Substitutions in a minibinder against a DUF3347 domain-containing protein

Target, a DUF3347 domain-containing protein from Bacteroidota: MKTLLTFIAATLISIAASAQQNVQGMLDAYLEVKDDLVKSDSRQTALHAKEFLEILGSEKSFAEKEAMLGSVRKIAQTNDIEKQRTAFAELSVMMWTLVKNAGKISYDVYYQYCPMKKAYWLSREASIKNPYYGSSMLTCGKVSDKKMK

Starting minibinder: DEAERMIARIRRFFEREKRRLRRIGKLDEDIETFLNAFFDSMKRVVEEDGPELVEAFGFEGLPFEDLELLDEYAAAFRKFDNFVKRQRRLRRAQ

Structure prediction before any mutation:
């Protein structure tokens, strides 16, 4: 039993490295959606969310997959930026869970928080560019956690 | 120039409010983050749309001295944001 659990842990590390080569791909797709929301570009947001759906749908099963698919689908299916931002807030919490629990990633990631929206997002930069308000309230946020490369 | 003078007026307004809140023990991290972002938003409007637009809003008339809660400052921001969006639409319609 302990030997089987040791194999599962070692296998999960190896499978996690294989699955995490595409945690990086999911994170890259997430950040494109985030950058579109910073620009308040609801059309590009929906288009990049559709690409994210394809990446996410090709993943083997993992705990957050179905909830993430639901959130990304909500973003992809509308040009209403406020609906996109609401679903993006849900997605961001789950994306951080994946990134925090991932092995090595190829760049620094900052988990950021907007007290006005009461919502989080991920960024490659420590500087704040708010995806919930865009240029209207661009710098509203703080770094709440980070994962270094 | 006029932009720099307006930005200095805006900065003094927000710094005075942060000092007031600090003095009464009400300047928490979330309110400070919000007020700094609100300043940055007004500064950006001065830089992109000109100081006259911010002057026309009359930000110094905001009742900040009566406020202590993030939601109250957020309401003040929404007034500013709505004003700016309206002015930008009017300019584009010309």
């Amino acid at each position: 039993m302990k030997t089987l659990l040791t194999f599962i842990a070692a296998t999960l590390i190896s499978i996690a490295a294989s699955a995490q080569q595409n945690v990086q791909g999911m994170l890259d797709a997430y950040l494109e959606v985030k950058d579109d929301l910073v620009k308040s570009d609801s059309r590009q947001t929906a288009l990049h969310a559709k690409e994210f759906l394809e990446i996410l749908g090709s993943e083997k099963s993992f705990a957050e997959k179905e909830a993430m698919l639901g959130s990304v689908r909500k973003i992809a299916q509308t040009n209403d930026i406020e609906k996109q931002r609401t679903a993006f807030a849900e997605l961001s919490v789950m994306m951080w869970t994946l990134v925090k629990n991932a092995g090595k990633i190829s760049y620094d990631v900052y988990y950021q928080y907007c007290p006005m929206k009461k919502a989080y997002w991920l960024s490659r930069e420590a500087s704040i560019k708010n995806p919930y308000y865009g240029s209207s309230m661009l710098t509203c946020g703080k770094v709440s956690d980070k994962k270094m490369k | 120039d006029e932009a720099e003078r307006m930005i200095a007026r805006i900065r003094r307004f927000f710094e005075r409010e942060k000092r007031r809140l600090r003095r009464i023990g009400k300047l928490d991290e979330d309110i400070e983050t919000f007020l700094n972002a609100f300043f940055d938003s007004m500064k950006r409007v001065v830089e992109e749309d000109g100081p006259e637009l911010v002057e026309a809003f009359g930000f110094e008339g905001l009742p900040f001295e009566d406020l202590e809660l993030l939601d109250e400052y957020a309401a003040a921001f929404r007034k500013f944001d709505n004003f700016v969006k309206r002015q930008r639409r009017l300019r584009r319609a010309q």

All structures and binding effects described here were predicted by computation, and none was measured.

Trial 1. F80Y raised predicted affinity above that of the starting design and became the parent. The substitution added a hydroxyl to an aromatic ring in binder helix 4. Neither Phe80 nor Tyr80 made steady contact with the target, so the contacts did not explain the gain.

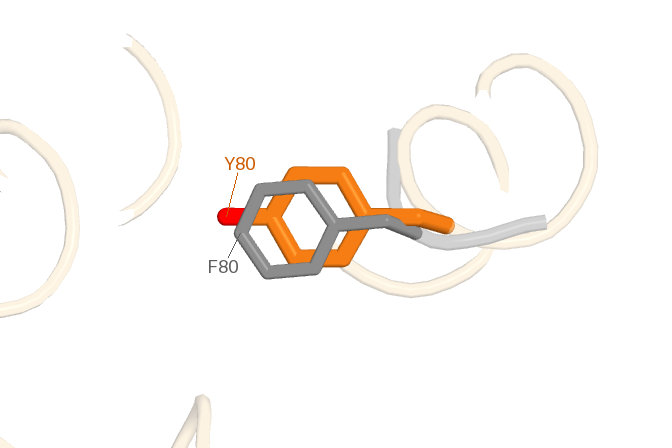
F80Y, with no target residue close enough to draw; close-ups show old side chains in gray, new ones in orange and target residues in blue. The close-ups each come from a single predicted structure, whose polar contacts are dashed; a bond that most other predictions lack is treated as absent in the text.

Trial 2. With P63V, predicted affinity fell far below the parent's. Neither residue at this binder loop position touched the target steadily, but binder Leu70 lost its packing against target Pro115. Proline restricts the backbone, so replacing it may have shifted the nearby helix 4 in this particular sequence.

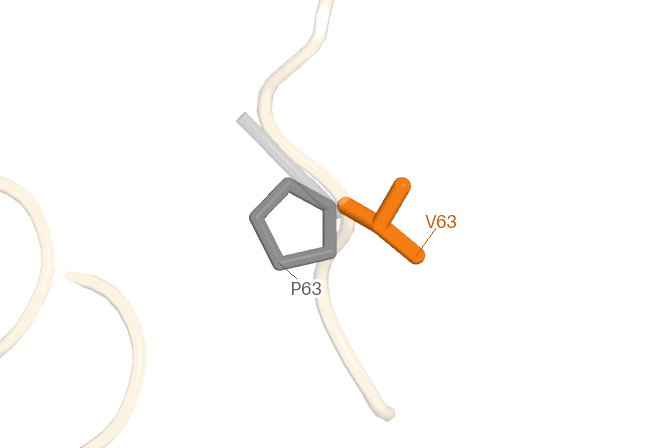
P63V, with no target residue near enough to appear.

Trial 3. E65S scored about level with the parent and was not kept. It removed a negative charge from a binder loop, where neither glutamate nor serine formed a lasting contact with the target.

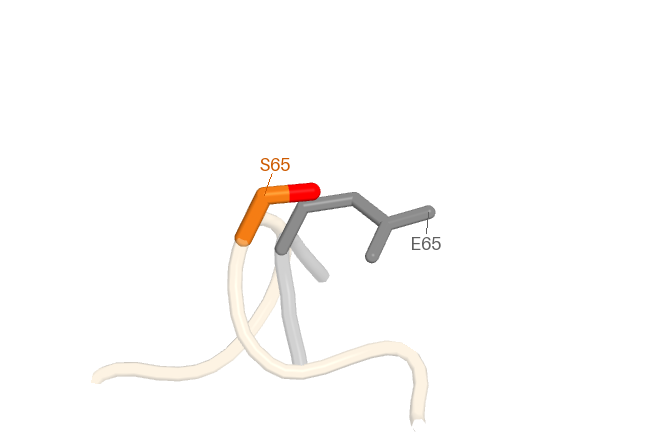
E65S, with no target residue within drawing range.

Trial 4. D30N/F34T/A37E/R44K scored far below the parent, and no complex could be modelled with confidence. All four sites lay in binder helix 2. In the parent, Asp30 formed a salt bridge with target Lys142, Phe34 packed against target Met116 and Met137, and Ala37 against target Met137 and Cys140, while Arg44 hydrogen-bonded to the backbone of target Ser135. Neutralizing the aspartate and bringing polar groups onto a nonpolar patch were both plausible causes.

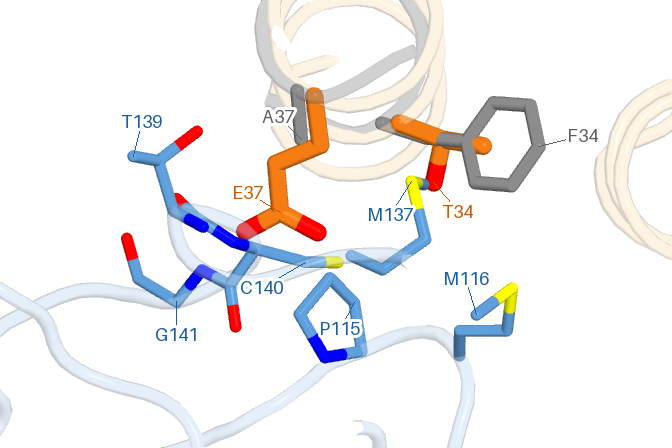
A37E and F34T laid onto the parent's pose, near target Pro115, Met116, Met137 and Cys140.

Trial 5. Predicted affinity was far lower for F38V/S41L/D81S, whose placement on the target was uncertain. In the parent, binder Phe38 rested on target Met137, binder Ser41 hydrogen-bonded to the backbone of target Ser136, and Asp81 in helix 4 also bonded to that serine. Leucine cannot form a side-chain hydrogen bond, and valine and serine are shorter than the residues they replaced, so the hold on this target loop may have weakened in several places.

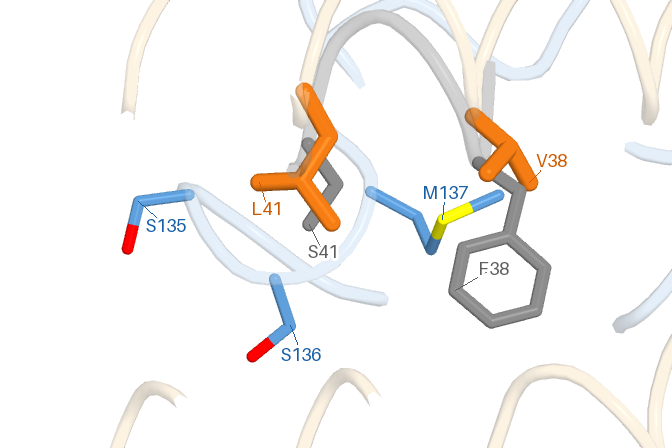
S41L and F38V beside target Ser135, Ser136 and Met137.

Trial 6. L53I/A75R/K85R also scored far below the parent, with no dependable model of the complex. Binder Leu53 in helix 3 and Ala75 in helix 4 had made no steady target contact, and Lys85 had only grazed target Ser136. These contacts offered no explanation for so large a drop.

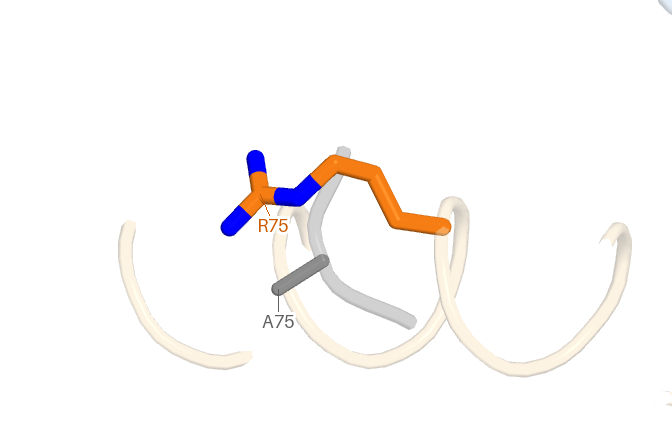
A75R laid onto the parent's pose, with no target residue close enough to show.

Trial 7. T33V/F34V/A37G gave higher predicted affinity and became the parent. In binder helix 2, Val33 kept the threonine's packing on target Pro115 and Gly141 and added Cys140. Val34 lay against target Pro115 and Met116, whereas the phenylalanine had reached Met116 and Met137. Gly37 only brushed target Met137, Thr139 and Cys140, giving up the alanine's packing. Compact nonpolar side chains may have let the helix settle more closely around the target's proline, although no substitution could be credited individually.

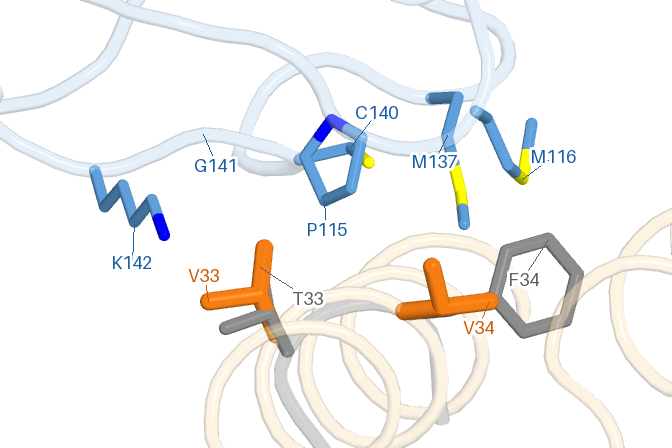
T33V and F34V with target Pro115, Met116, Met137, Cys140 and Gly141.

Trial 8. E29D left predicted affinity essentially unchanged, and the parent was retained. Glu29 in binder helix 2 had packed against target Lys142 and formed a salt bridge with it. The shorter Asp29 scarcely reached that lysine, while binder Val33 gained contact with it. Either the new packing compensated, or the salt bridge had contributed little.

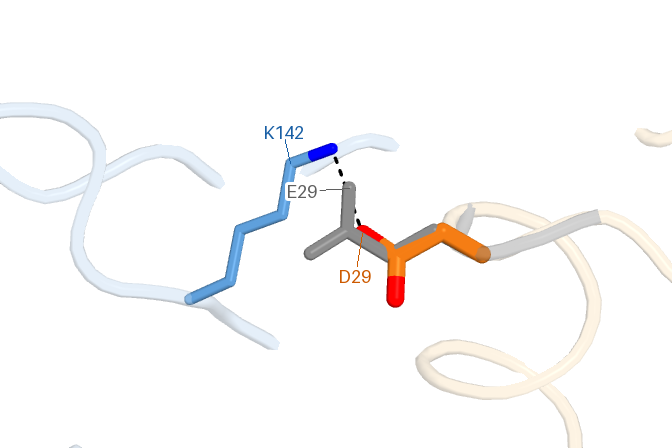
E29D next to target Lys142.

Trial 9. V34F/G61S/D71E scored far below the parent and could not be placed reliably on the target. It restored a large ring where binder Val34 had fitted against target Pro115 and Met116, and replaced a loop glycine that had no steady target contact. It also lengthened Asp71 in helix 4, which in this parent formed a salt bridge with target Lys118. Crowding, altered loop geometry or a misplaced charge could each have contributed.

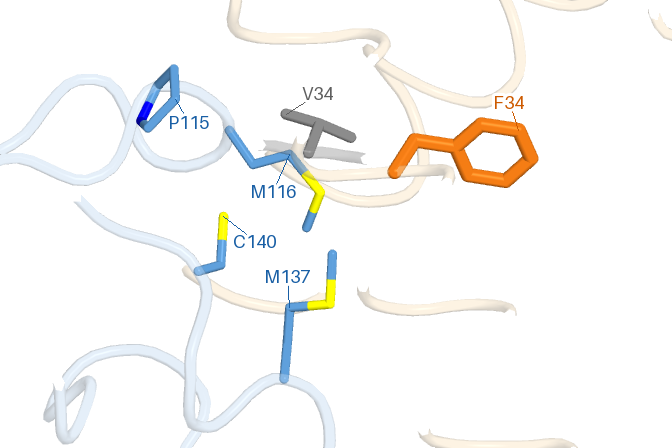
V34F laid onto the parent's pose, near target Pro115, Met116, Met137 and Cys140.

Trial 10. For D30S/V34I/D40A, predicted affinity was far lower than the parent's. Binder Ser30 still touched target Pro115 but lacked the aspartate's salt bridge with Lys142. Binder Ala40 lost the hydrogen bond and most of the contact with target Thr139. Since Ile34 kept the valine's target partners, Pro115 and Met116, the loss of the two helix 2 carboxylates was the more evident explanation.

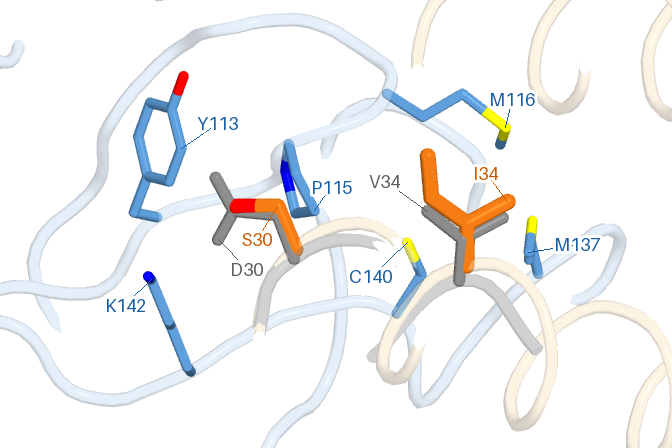
V34I and D30S with target Tyr113, Pro115, Met116 and Lys142.

Trial 11. V33I/D40E/R44K scored below the parent. Binder Ile33 kept the valine's contacts and extended to target Lys142. However, Glu40 no longer engaged target Thr139, and Lys44 barely met target Ser135, where the arginine had bonded to the backbone and packed on Leu138. Both replacements preserved charge, which suggested that side-chain length and shape mattered along this target loop.

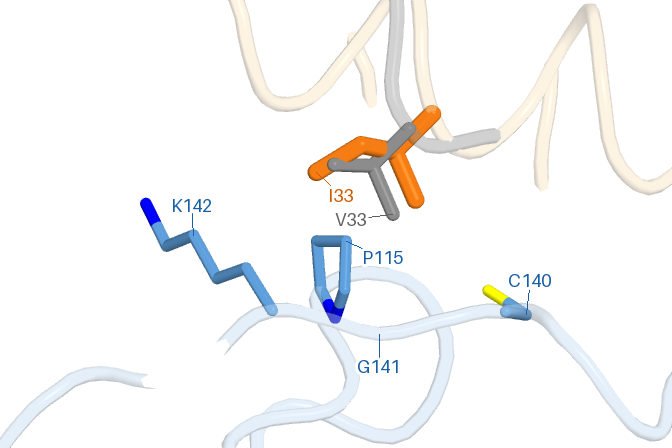
V33I with target Pro115, Cys140, Gly141 and Lys142.

Trial 12. D30T/G37N/R44K/D71L had far lower predicted affinity, and its bound position remained unresolved. It removed the binder aspartates that had paired with target Lys142 and Lys118, along with the arginine that had bonded to target Ser135. It also put a polar amide at binder position 37, facing target Met137 and Cys140, where only alanine and glycine had so far been accommodated. These effects could not be separated.

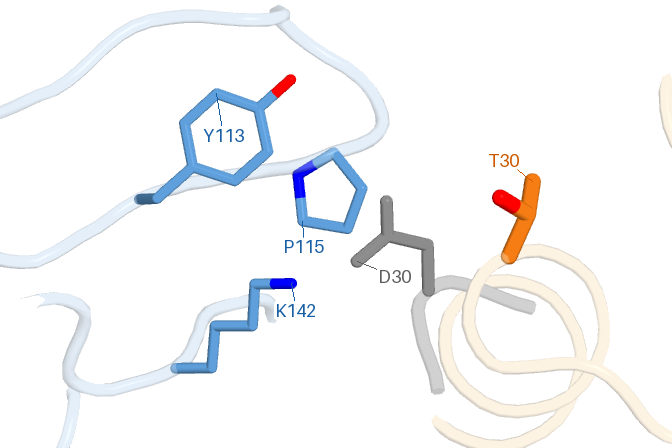
D30T laid onto the parent's pose, near target Tyr113, Pro115 and Lys142.

Trial 13. V33I/V34F/L67E/F83Y scored far below the parent. Binder Ile33 again reached target Lys142, and Phe34 exchanged target Pro115 for Met137 while keeping Met116. Binder positions 67, in a loop, and 83, in helix 4, had no steady target contact before or after. Elsewhere, binder Leu70 gained packing on target Met116, but Glu29 lost its packing on target Lys142 and Asp71 its salt bridge with target Lys118. The bulkier side chains may have shifted how the binder sat.

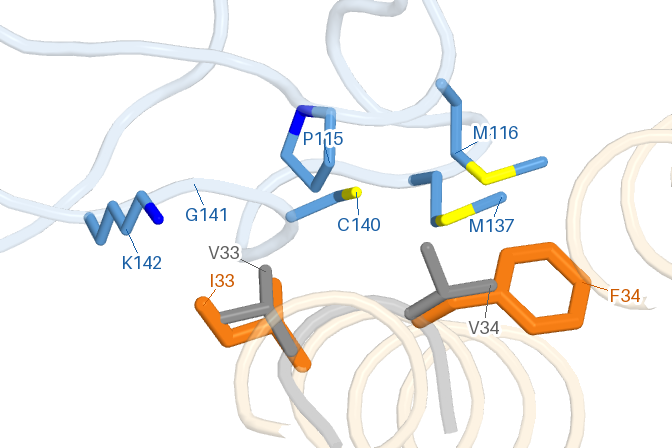
V33I and V34F with target Pro115, Met116, Met137 and Lys142.

Trial 14. E29D/G37A/P63V/Q87M scored above the parent and replaced it. Binder Ala37 restored packing on target Met137 and Cys140, and Phe38 regained contact with Met137. Alanine's methyl group and its greater helix preference over glycine were plausible benefits, though untested alone. Binder Asp29 formed a salt bridge with target Lys142 this time, while Val63 and Met87 in helix 4 made no steady target contact. P63V had been very unfavorable in trial 2, so its effect apparently depended on the surrounding sequence.

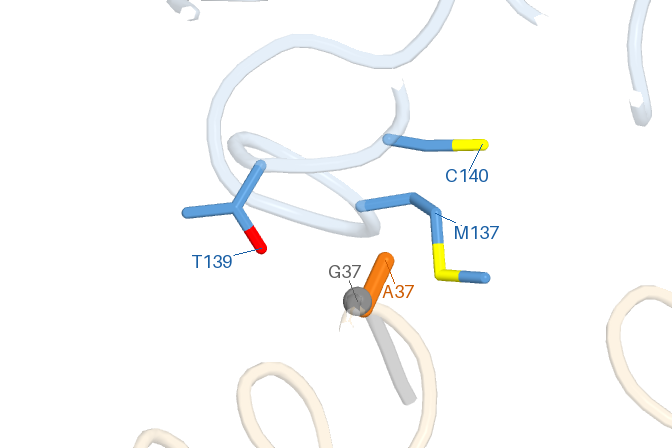
G37A with target Met137, Thr139 and Cys140.

Trial 15. L70Y lowered predicted affinity relative to the new parent. Leu70 in binder helix 4 had packed against target Pro115, whereas Tyr70 hardly touched it, and the neighboring Asp71 lost its salt bridge with target Lys118. This single substitution suggested that a branched aliphatic side chain suited the site better than a larger, flat ring.

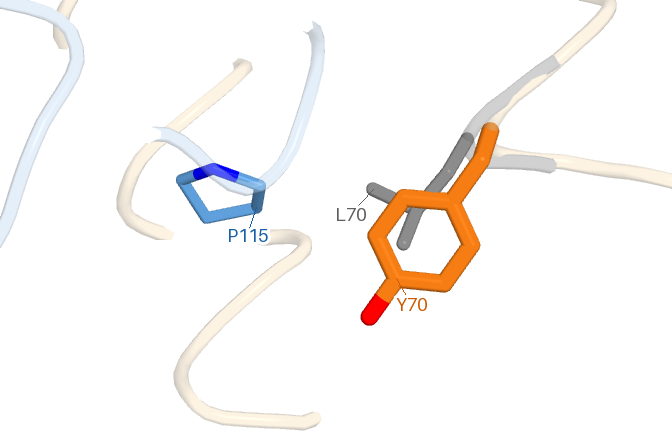
L70Y beside target Pro115.

Trial 16. Predicted affinity was also lower with V33I/V34F/V63P. Binder Ile33 added target Lys142, Phe34 again traded target Pro115 for Met137, and the restored loop proline stayed clear of the target. Binder Arg44 recovered contacts with target Ser135 and Leu138 that this parent lacked, but Phe77 lost its packing on target Tyr133. As in trial 13, enlarging positions 33 and 34 accompanied a decline, although a contribution from the proline could not be excluded.

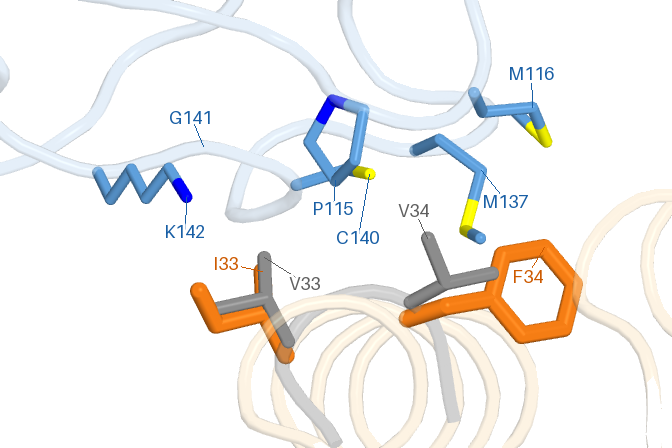
V33I and V34F near target Pro115, Met116, Met137 and Cys140.

Trial 17. V34F/G58D/L70P/F83Y scored far below the parent and yielded no trustworthy complex. Binder Val34 and Leu70 had both packed on target Pro115, whereas Gly58 in a loop and Phe83 had no steady target contact. Besides removing the leucine, a proline at position 70 could have distorted helix 4, because proline cannot donate a backbone hydrogen bond.

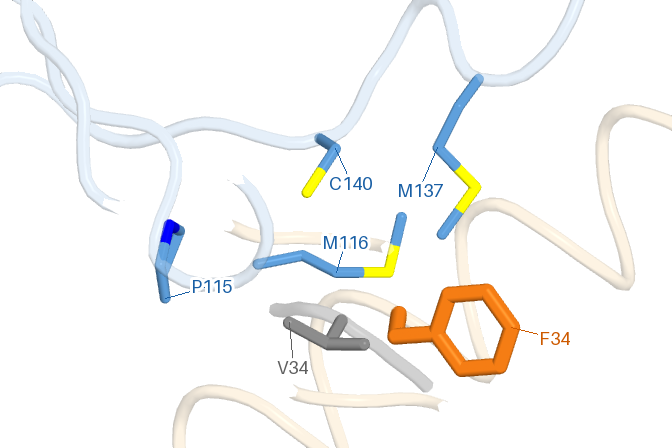
V34F laid onto the parent's pose, facing target Pro115, Met116 and Met137.

Trial 18. D29V/V34I/D40Q/F77W gave far lower predicted affinity than the parent. Binder Val29 could not form the salt bridge with target Lys142, Gln40 lost the hydrogen bond to target Thr139, and Phe38 came away from target Met137. Binder Ile34 kept its partners, and Trp77 in helix 4 packed on target Met116, Tyr133, Ser136 and Met137, as the phenylalanine had. The lost polar bonds were a likely cause, though the added bulk may also have mattered.

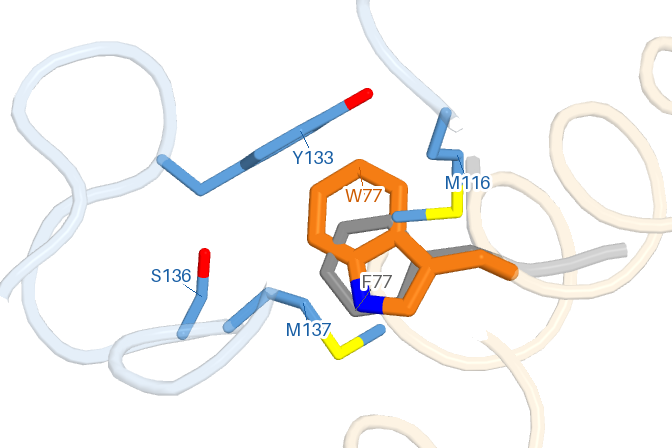
F77W with target Met116, Tyr133, Ser136 and Met137.

The best design was that of trial 14, which carried E29D/T33V/F34V/P63V/F80Y/Q87M relative to the start, position 37 having returned to alanine. Its predicted affinity was far higher than the starting design's, and its interface was modelled with confidence.

Final minibinder: DEAERMIARIRRFFEREKRRLRRIGKLDDDIEVVLNAFFDSMKRVVEEDGPELVEAFGFEGLVFEDLELLDEYAAAFRKYDNFVKRMRRLRRAQ

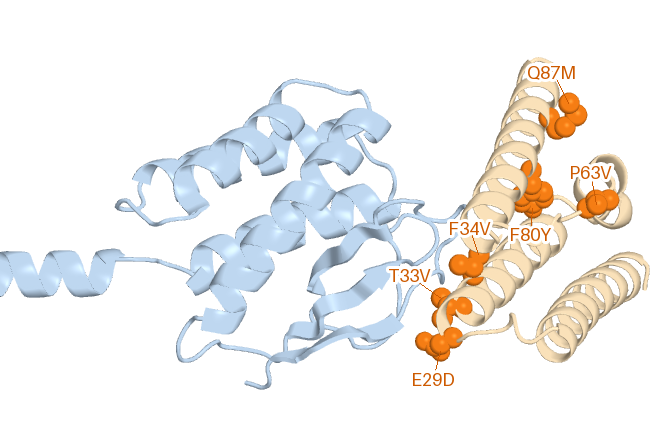
The final complex, with the target in pale blue, the binder in pale orange and side chains that differ from the start as orange spheres.

The predictions favored a binder whose helices 2 and 4 covered the nonpolar loop surface formed by target Pro115, Met116, Met137 and Cys140. Compact side chains suited this surface: valines at binder positions 33 and 34, alanine at 37 and leucine at 70, with Ala74 resting on target Met116. Binder Phe38 and Phe77 supplied aromatic packing on target Met137, and Phe77 also reached Met116, Tyr133 and Ser136.

Around this patch, the predictions favored short polar side chains. Binder Asp30 and an acidic residue at 29 paired with target Lys142, and Asp71 with target Lys118. Binder Asp40 hydrogen-bonded to target Thr139, and Ser41 and Asp81 to target Ser136. Away from the interface, tyrosine was preferred to phenylalanine at binder position 80, for reasons the contacts did not reveal.

The changes to avoid, on these predictions, were enlarging binder Val33 or Val34, placing a larger polar residue at 37, replacing Leu70 with tyrosine or proline, and altering Asp30, Asp40 or Asp71, even to glutamate at the last two. Apart from L70Y, these were tried only alongside other substitutions, so their individual costs remained inferences.